The target is a sugar phosphate isomerase from Actinomycetes.

Target sequence: MLRTLHRLDIGSAALPLVEDALRTNDTRLVAAAVGPYAAAHLDAHQWRHAVLKCLFTGVPVDCVDALARRALGDLELARMLGDFAAERTAAGRDVPADLAYVLSCTAPATTVPSQES

Starting nanobody, numbered sequentially along its chain: QVQLQESGGGLVQSGGSLRLSCAASRNISSINLMGWYRQAPGNQRELVASILYETVPWYVDSVKGRFTISRDIAENTVYLQMNSLNPEDTAVYYCKGIRLPRGGILSYWGKGTQVTVSS

This is the structural model for those sequences.
Amino acid sequence: MLRTLHRLDIGSAALPLVEDALRTNDTRLVAAAVGPYAAAHLDAHQWRHAVLKCLFTGVPVDCVDALARRALGDLELARMLGDFAAERTAAGRDVPADLAYVLSCTAPATTVPSQES
Amino acid sequence: QVQLQESGGGLVQSGGSLRLSCAASRNISSINLMGWYRQAPGNQRELVASILYETVPWYVDSVKGRFTISRDIAENTVYLQMNSLNPEDTAVYYCKGIRLPRGGILSYWGKGTQVTVSS
Repeated sequence: MLRTLHRLDIGSAALPLVEDALRTNDTRLVAAAVGPYAAAHLDAHQWRHAVLKCLFTGVPVDCVDALARRALGDLELARMLGDFAAERTAAGRDVPADLAYVLSCTAPATTVPSQES
Repeated sequence: QVQLQESGGGLVQSGGSLRLSCAASRNISSINLMGWYRQAPGNQRELVASILYETVPWYVDSVKGRFTISRDIAENTVYLQMNSLNPEDTAVYYCKGIRLPRGGILSYWGKGTQVTVSS
């Protein structure tokens, strides 16, 4: 079961199962795939797309294990979330409420200005 | 660059209501996401509500149905309507804004406003 993979001492060996689940539109498989094993083993690129997959399919982001921790300071995730929201707004589509939460998680706790150039 | 100032805090009895305001020193249309956080003594600051643009709110479960976040770009203001308050809502409430310029994230914090709910 995808939700319990993190309890097995198998390192990255189960990544193909997680990746296969994330290719589906089956919300139960997607929800199971973003659990603790994914939080520990997906690289940043794969993980960002898994988060976006949840937003696209309607899987609650509280299914994403360690979401706040992995999102913190992730500039690329923030950009992808902004682009997703802008695209849906321009198309007249709803923006998921969970997007607002994940975007909130990307900002550092300290207010250090980013370089604009 | 953007200065945020909270107001509307105070002392209120359990079951009461308060409306917090967060006034920005500049036009907030360039700020993609506004949020309210709170911090009780001895606790870490927690996200209470956020709103993307004017239309996409999010709330922590403990305040759903009781709090409403809203944003008025013309008034450069973000609001938090707080109803059915209980003593567990006692905290300093902070406004936060997030702007996504090209290649970065800029965040802005207000100085906070105290909310105290008596039993």

The structures and effects on binding described here are a prediction model's presumably sensible estimates, and none has been measured.

The first variant is Val56Met, in the binder's CDR2, where the valine rests against target Val95. Predicted binding is greatly reduced, and the starting design remains the incumbent. With methionine, the binder cannot be placed reliably on the target. A likely reason is that this spot suits a short, branched side chain and has little room for a longer one.

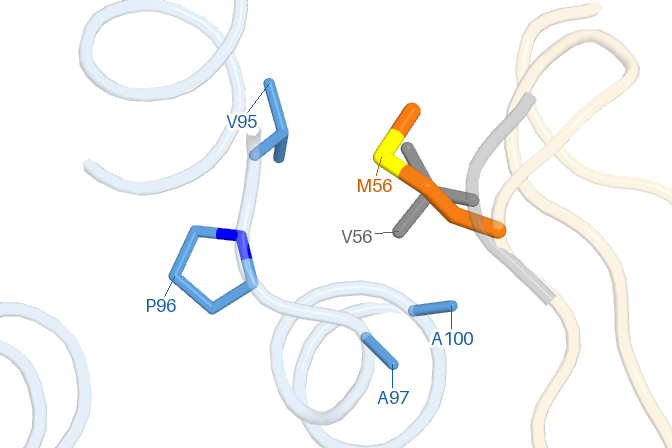
Val56Met, with the old side chain in gray, the new one in orange, and target Val95, Pro96, Ala97 and Ala100 in blue. Dashes in these pictures mark polar contacts in a single prediction; the text goes by what most predictions agree on, which may be fewer bonds.

Ile105Lys changes a CDR3 residue that lies against target Leu75, Ala78, Thr106 and Ala107. The variant ranks lower and is set aside. Lysine finds no lasting partner on the target, and the binder shifts position. This largely nonpolar patch probably offers a charged group nothing to make up for the water it would have to shed.

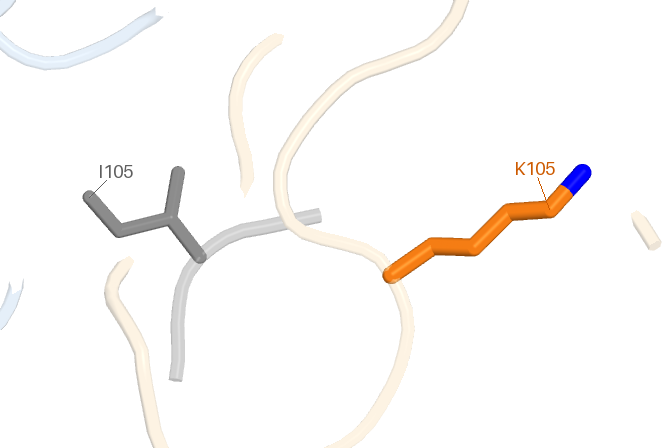
Ile105Lys, with the earlier binder superimposed on the variant's pose and no target residue near enough to draw.

Ser107Asp, also in CDR3, replaces a serine that only grazes target Ala107, Pro108 and Thr111. Predicted binding is essentially unchanged, so the incumbent stays. Aspartate still brushes target Ala107 and Pro108, while binder Tyr37 picks up a contact with target Ala109. The position seems peripheral enough for a negative charge to remain in water.

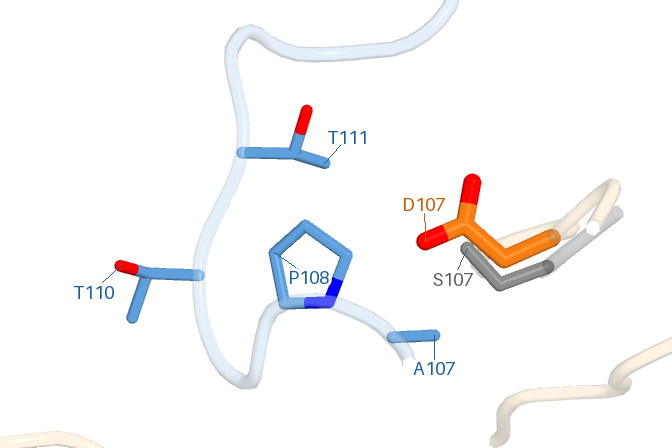
Ser107Asp beside target Ala107, Pro108, Thr110 and Thr111.

In CDR1, Leu33Asp replaces a leucine that sits on Ala100, Leu103 and Ser104, along one face of a target helix. Predicted affinity decreases sharply, and leucine is retained. No dependable binding arrangement emerges for the variant. Aspartate presumably both removes nonpolar contact and puts a charge where burial is costly.

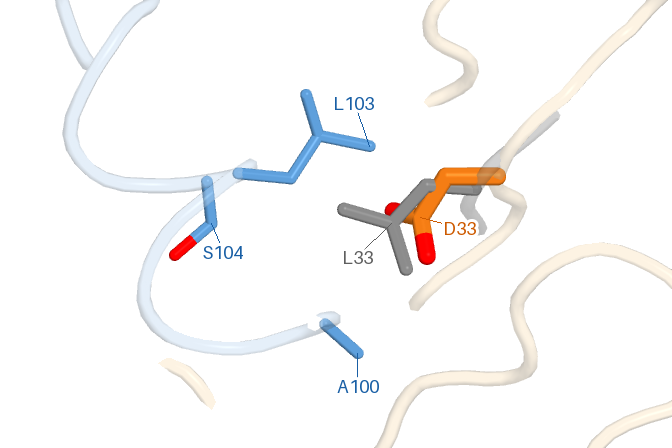
Leu33Asp with target Ala100, Leu103 and Ser104.

Gly104Asn adds a side chain to a CDR3 position in faint contact with target Leu75. The variant ranks about level with the incumbent and is not adopted. Asparagine touches Leu75 just as lightly, and binder Ile98 gains a contact with target Ser104. The loop apparently has room for the amide but little use for it.

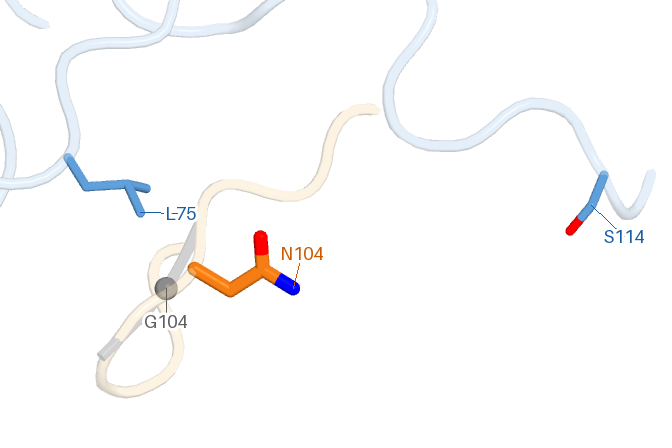
Gly104Asn near target Leu75 and Ser114.

Leu106Arg alters a CDR3 leucine that has no consistent contact with the target. Predicted affinity stays about the same, and the change is not kept. Arginine just reaches Gln115 and Glu116 near the target's C terminus. It could in principle pair with the glutamate, but so glancing an encounter on an exposed tail is probably worth little.

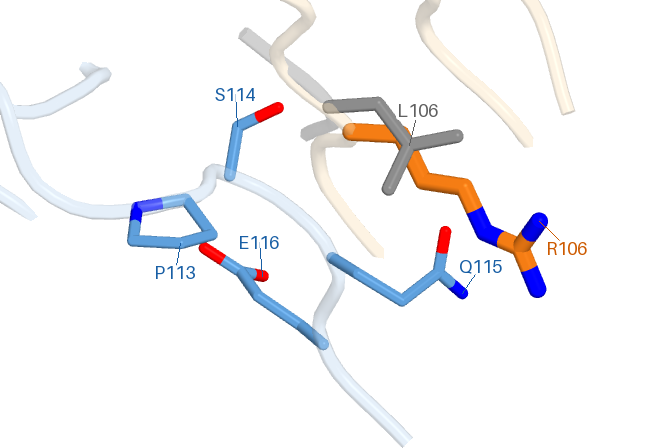
Leu106Arg alongside target Pro113, Ser114, Gln115 and Glu116.

Leu52Arg changes a CDR2 residue in loose contact with target Ala85, Val95, Leu99, Ala100 and Leu103. This variant ranks far lower, leaving the incumbent in place. The prediction gives no trustworthy complex. All of those target neighbors are nonpolar, so the likely problem is a charged guanidinium group entering a hollow with no partner for it.

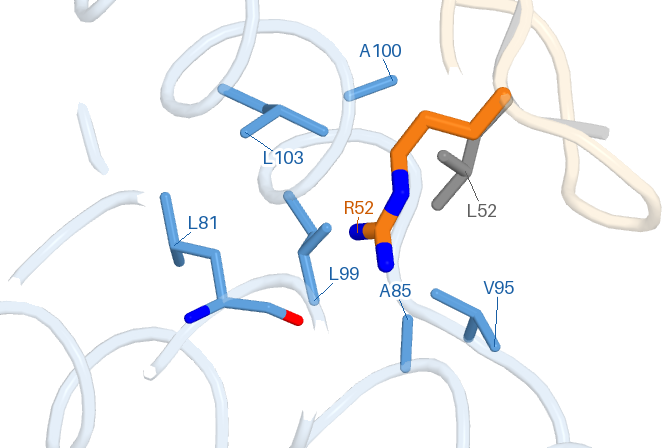
Leu52Arg superimposed on the incumbent's pose, among target Leu81, Ala85, Val95, Leu99, Ala100 and Leu103.

Leu33His returns to the CDR1 leucine that covers target Ala100, Leu103 and Ser104. The change is expected to reduce affinity greatly and is discarded. As with aspartate, the binder's placement becomes uncertain. Histidine is mostly neutral, so negative charge alone cannot explain both results; the site more likely needs the shape and nonpolar surface of leucine.

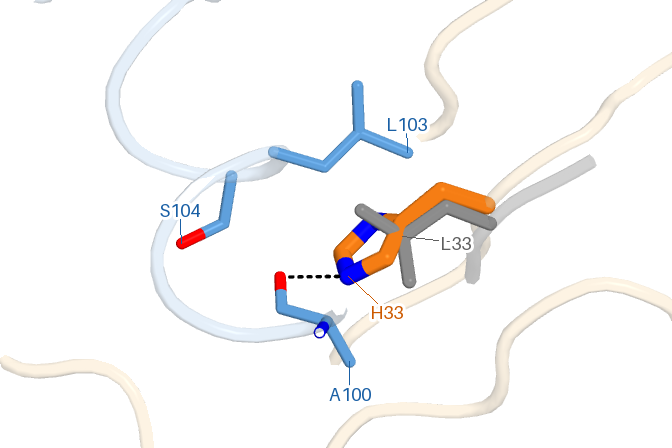
Leu33His with target Ala100, Leu103 and Ser104.

Trp58Arg replaces the CDR2 tryptophan that leans on target Ala97 and Tyr101. Predicted binding is severely reduced, so tryptophan stays. The variant has no reliable docked position from which to read contacts. Although arginine is also large and has a flat end, it probably cannot stand in for the broad, uncharged indole surface against an alanine and an aromatic ring.

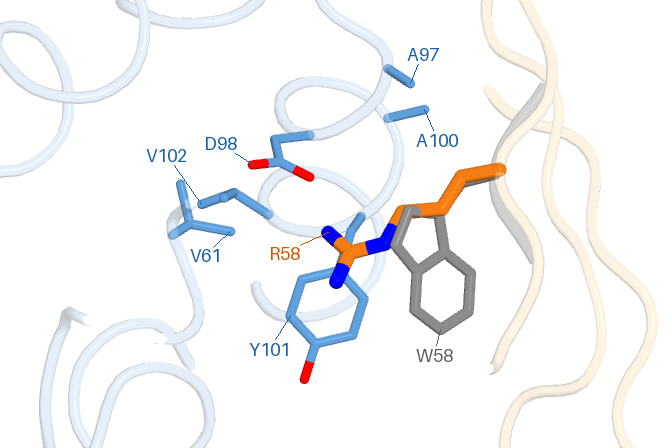
Trp58Arg overlaid on the incumbent's pose, with nearby target residues including Ala97, Asp98, Ala100 and Tyr101.

Gly103Gln lengthens a CDR3 residue that skims target Leu75. There is no appreciable change in predicted binding, and the incumbent holds. Glutamine makes the same marginal contact, which suggests that its side chain mostly faces solvent.

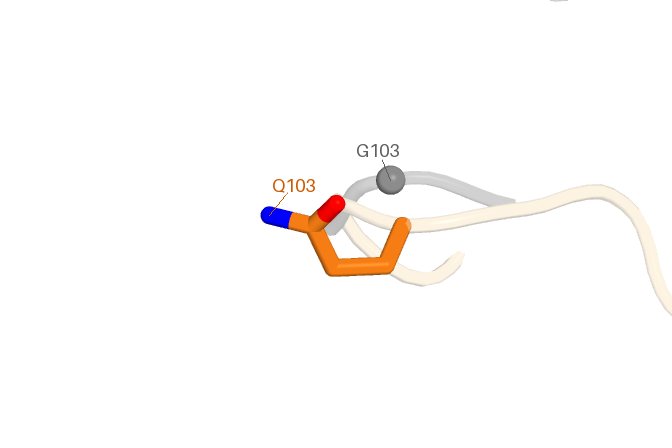
Gly103Gln, with no target residue close enough to be shown.

Leu52Tyr revisits the CDR2 leucine loosely surrounded by target Ala85, Val95, Leu99, Ala100 and Leu103. Predicted affinity increases, and this variant becomes the incumbent. Tyrosine presses against target Ala85, Leu99 and Leu103, and binder Tyr37 gains a contact with target Ala109. That second contact also appears with Ser107Asp, without benefit, so the likelier explanation is that the uncharged, hydroxyl-tipped ring fits the hollow more snugly than leucine does.

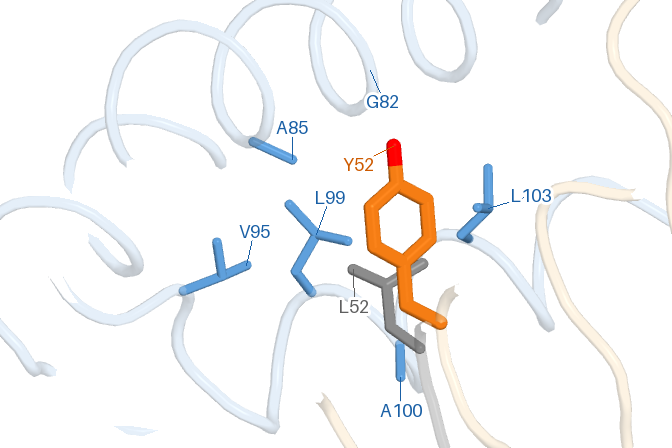
Leu52Tyr among target Gly82, Ala85, Val95, Leu99, Ala100 and Leu103.

On the design carrying Tyr52, Ser50Glu replaces a CDR2 serine that hydrogen-bonds to target Ser104. The variant ranks much lower and is dropped. No convincing bound arrangement is found. Glutamate can accept hydrogen bonds, but it is probably too long, and too costly to bury, where a small hydroxyl meets the target helix.

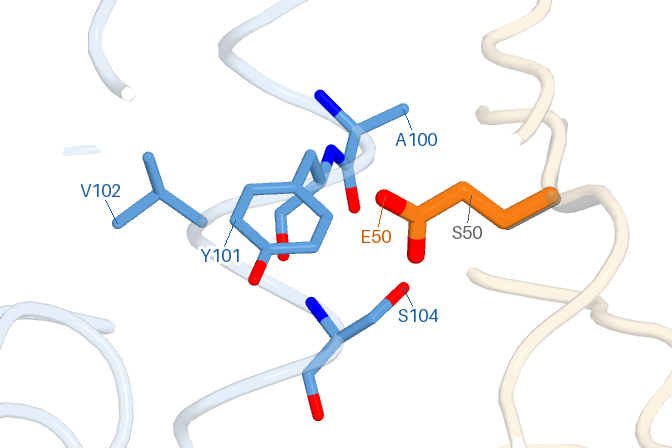
Ser50Glu placed on the incumbent's pose, next to target Ala100, Tyr101, Val102 and Ser104.

Leu100Ile exchanges one isomer for another in CDR3, where the leucine contacts target Ala78 and Leu103. Predicted binding is improved, and the incumbent now carries Leu52Tyr + Leu100Ile. Isoleucine has the same target partners, so the contacts do not explain the gain. Branching closer to the backbone may steady the loop or refine the fit.

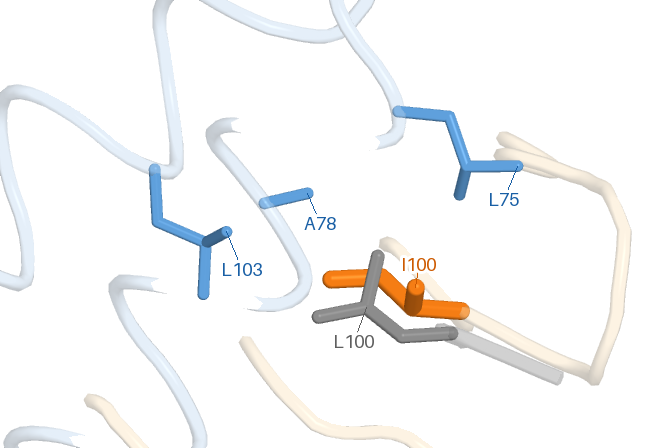
Leu100Ile beside target Leu75, Ala78 and Leu103.

Ile105Leu changes the CDR3 isoleucine that, in this incumbent, nestles against target Gly73, Leu75, Ala78 and Thr106. Predicted affinity decreases, and isoleucine is kept. Leucine holds on to target Leu75 and Thr106 and reaches Ala107, but gives up Gly73 and Ala78; binder Ile98 also loses its contact with target Ser104. Taken with the lysine result, this suggests that the patch needs isoleucine's particular shape as well as its nonpolar character.

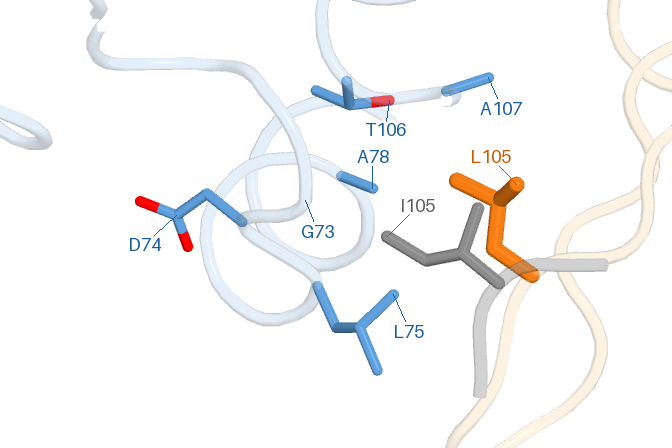
Ile105Leu with target Gly73, Asp74, Leu75, Ala78, Thr106 and Ala107.

Tyr52Phe removes the hydroxyl from the CDR2 ring lying against target Ala85, Leu99 and Leu103. The variant ranks far lower than the incumbent, which keeps its tyrosine. Phenylalanine meets the very same residues, so the contacts leave the drop unexplained. The hydroxyl seems to matter, perhaps by orienting the ring or suiting a partly exposed rim, although no hydrogen bond from it to the target is identified.

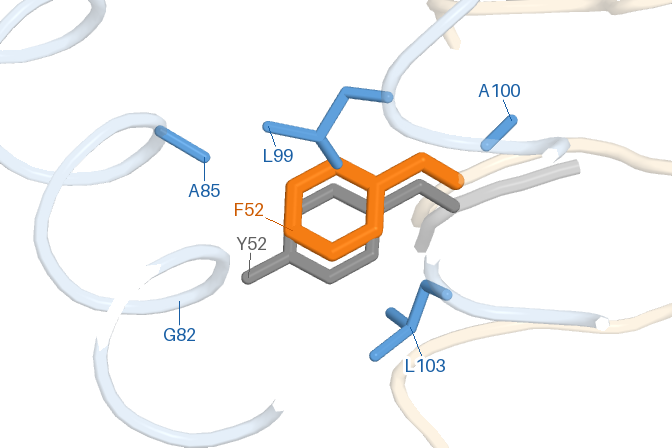
Tyr52Phe among target Gly82, Ala85, Leu99, Ala100 and Leu103.

Ile98Leu alters a CDR3 residue that touches target Ser104 and Ala107. Predicted binding is about unchanged, and the change is not carried forward. Leucine contacts target Leu103 instead. Elsewhere, binder Arg45 meets target Thr111, and binder Trp109 rests on target Thr110 and hydrogen-bonds to its backbone. The contacts gained and lost may roughly cancel.

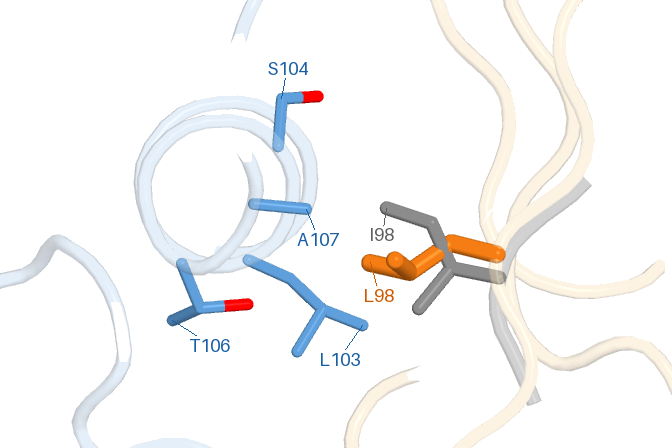
Ile98Leu near target Leu103, Ser104, Thr106 and Ala107.

Pro101Gly replaces a CDR3 proline that makes no sustained contact with the target. The change is expected to enhance affinity, and it joins the incumbent. Glycine lightly touches target Leu75 and Arg79, and the backbone of neighboring binder Arg102 now hydrogen-bonds to target Arg79. Proline restricts backbone angles whereas glycine allows many, so the loop is plausibly freed to turn toward this partner.

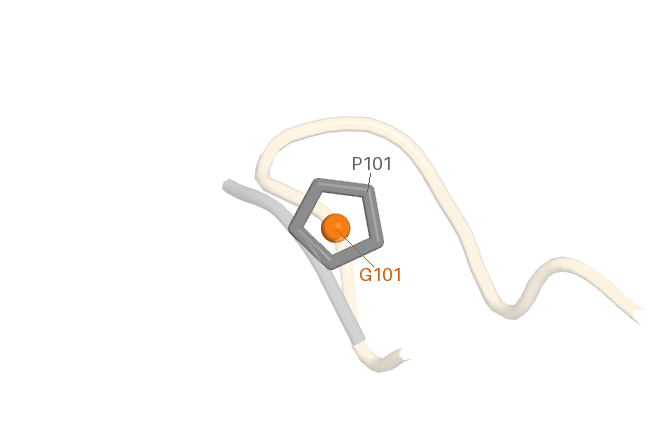
Pro101Gly, with no target residue within drawing range.

The best design overall carries Leu52Tyr + Leu100Ile + Pro101Gly. It ranks far higher than the starting nanobody, and its interface is predicted with confidence.

Final sequence: QVQLQESGGGLVQSGGSLRLSCAASRNISSINLMGWYRQAPGNQRELVASIYYETVPWYVDSVKGRFTISRDIAENTVYLQMNSLNPEDTAVYYCKGIRIGRGGILSYWGKGTQVTVSS

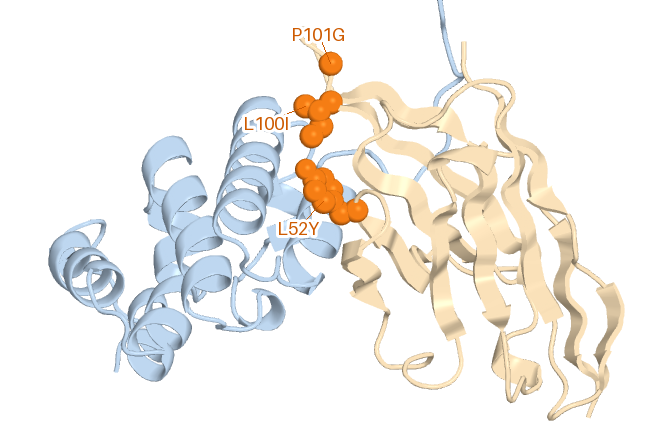
The whole final complex, with the target in pale blue, the binder in pale orange, and the changes Leu52Tyr + Leu100Ile + Pro101Gly as orange spheres.

The predictions favor a binder that covers the target helix from Ala97 to Thr106, and the neighboring helix from Leu75 to Ala85, with closely fitting, uncharged side chains. In CDR1 and CDR2, that means leucine at binder position 33, tyrosine with its hydroxyl at 52, compact valine at 56 and broad tryptophan at 58, with a small serine at 50 to hydrogen-bond to target Ser104. Positions 50, 56 and 58 are each tested with only one alternative, so their full tolerance is unknown.

In CDR3, the predictions favor isoleucine at binder positions 100 and 105, both against target Ala78, and glycine over proline at 101, which appears to let the loop backbone reach target Arg79. Position 98 accepts either isoleucine or leucine. Binder positions 103, 104, 106 and 107 tolerate the polar or charged residues tried, without predicted gain. The final model also has contacts whose importance is untested, including binder Leu47 with target Tyr101, and binder Gln1, Val2, Lys96, Tyr108 and Trp109 with the target's C-terminal tail.

What the predictions disfavor is charge at binder positions 33, 50, 52, 58 and 105, histidine at 33 and the longer methionine at 56. They also warn against treating similar residues as interchangeable: phenylalanine for tyrosine at 52 greatly reduces predicted binding, and leucine ranks below isoleucine at both 100 and 105.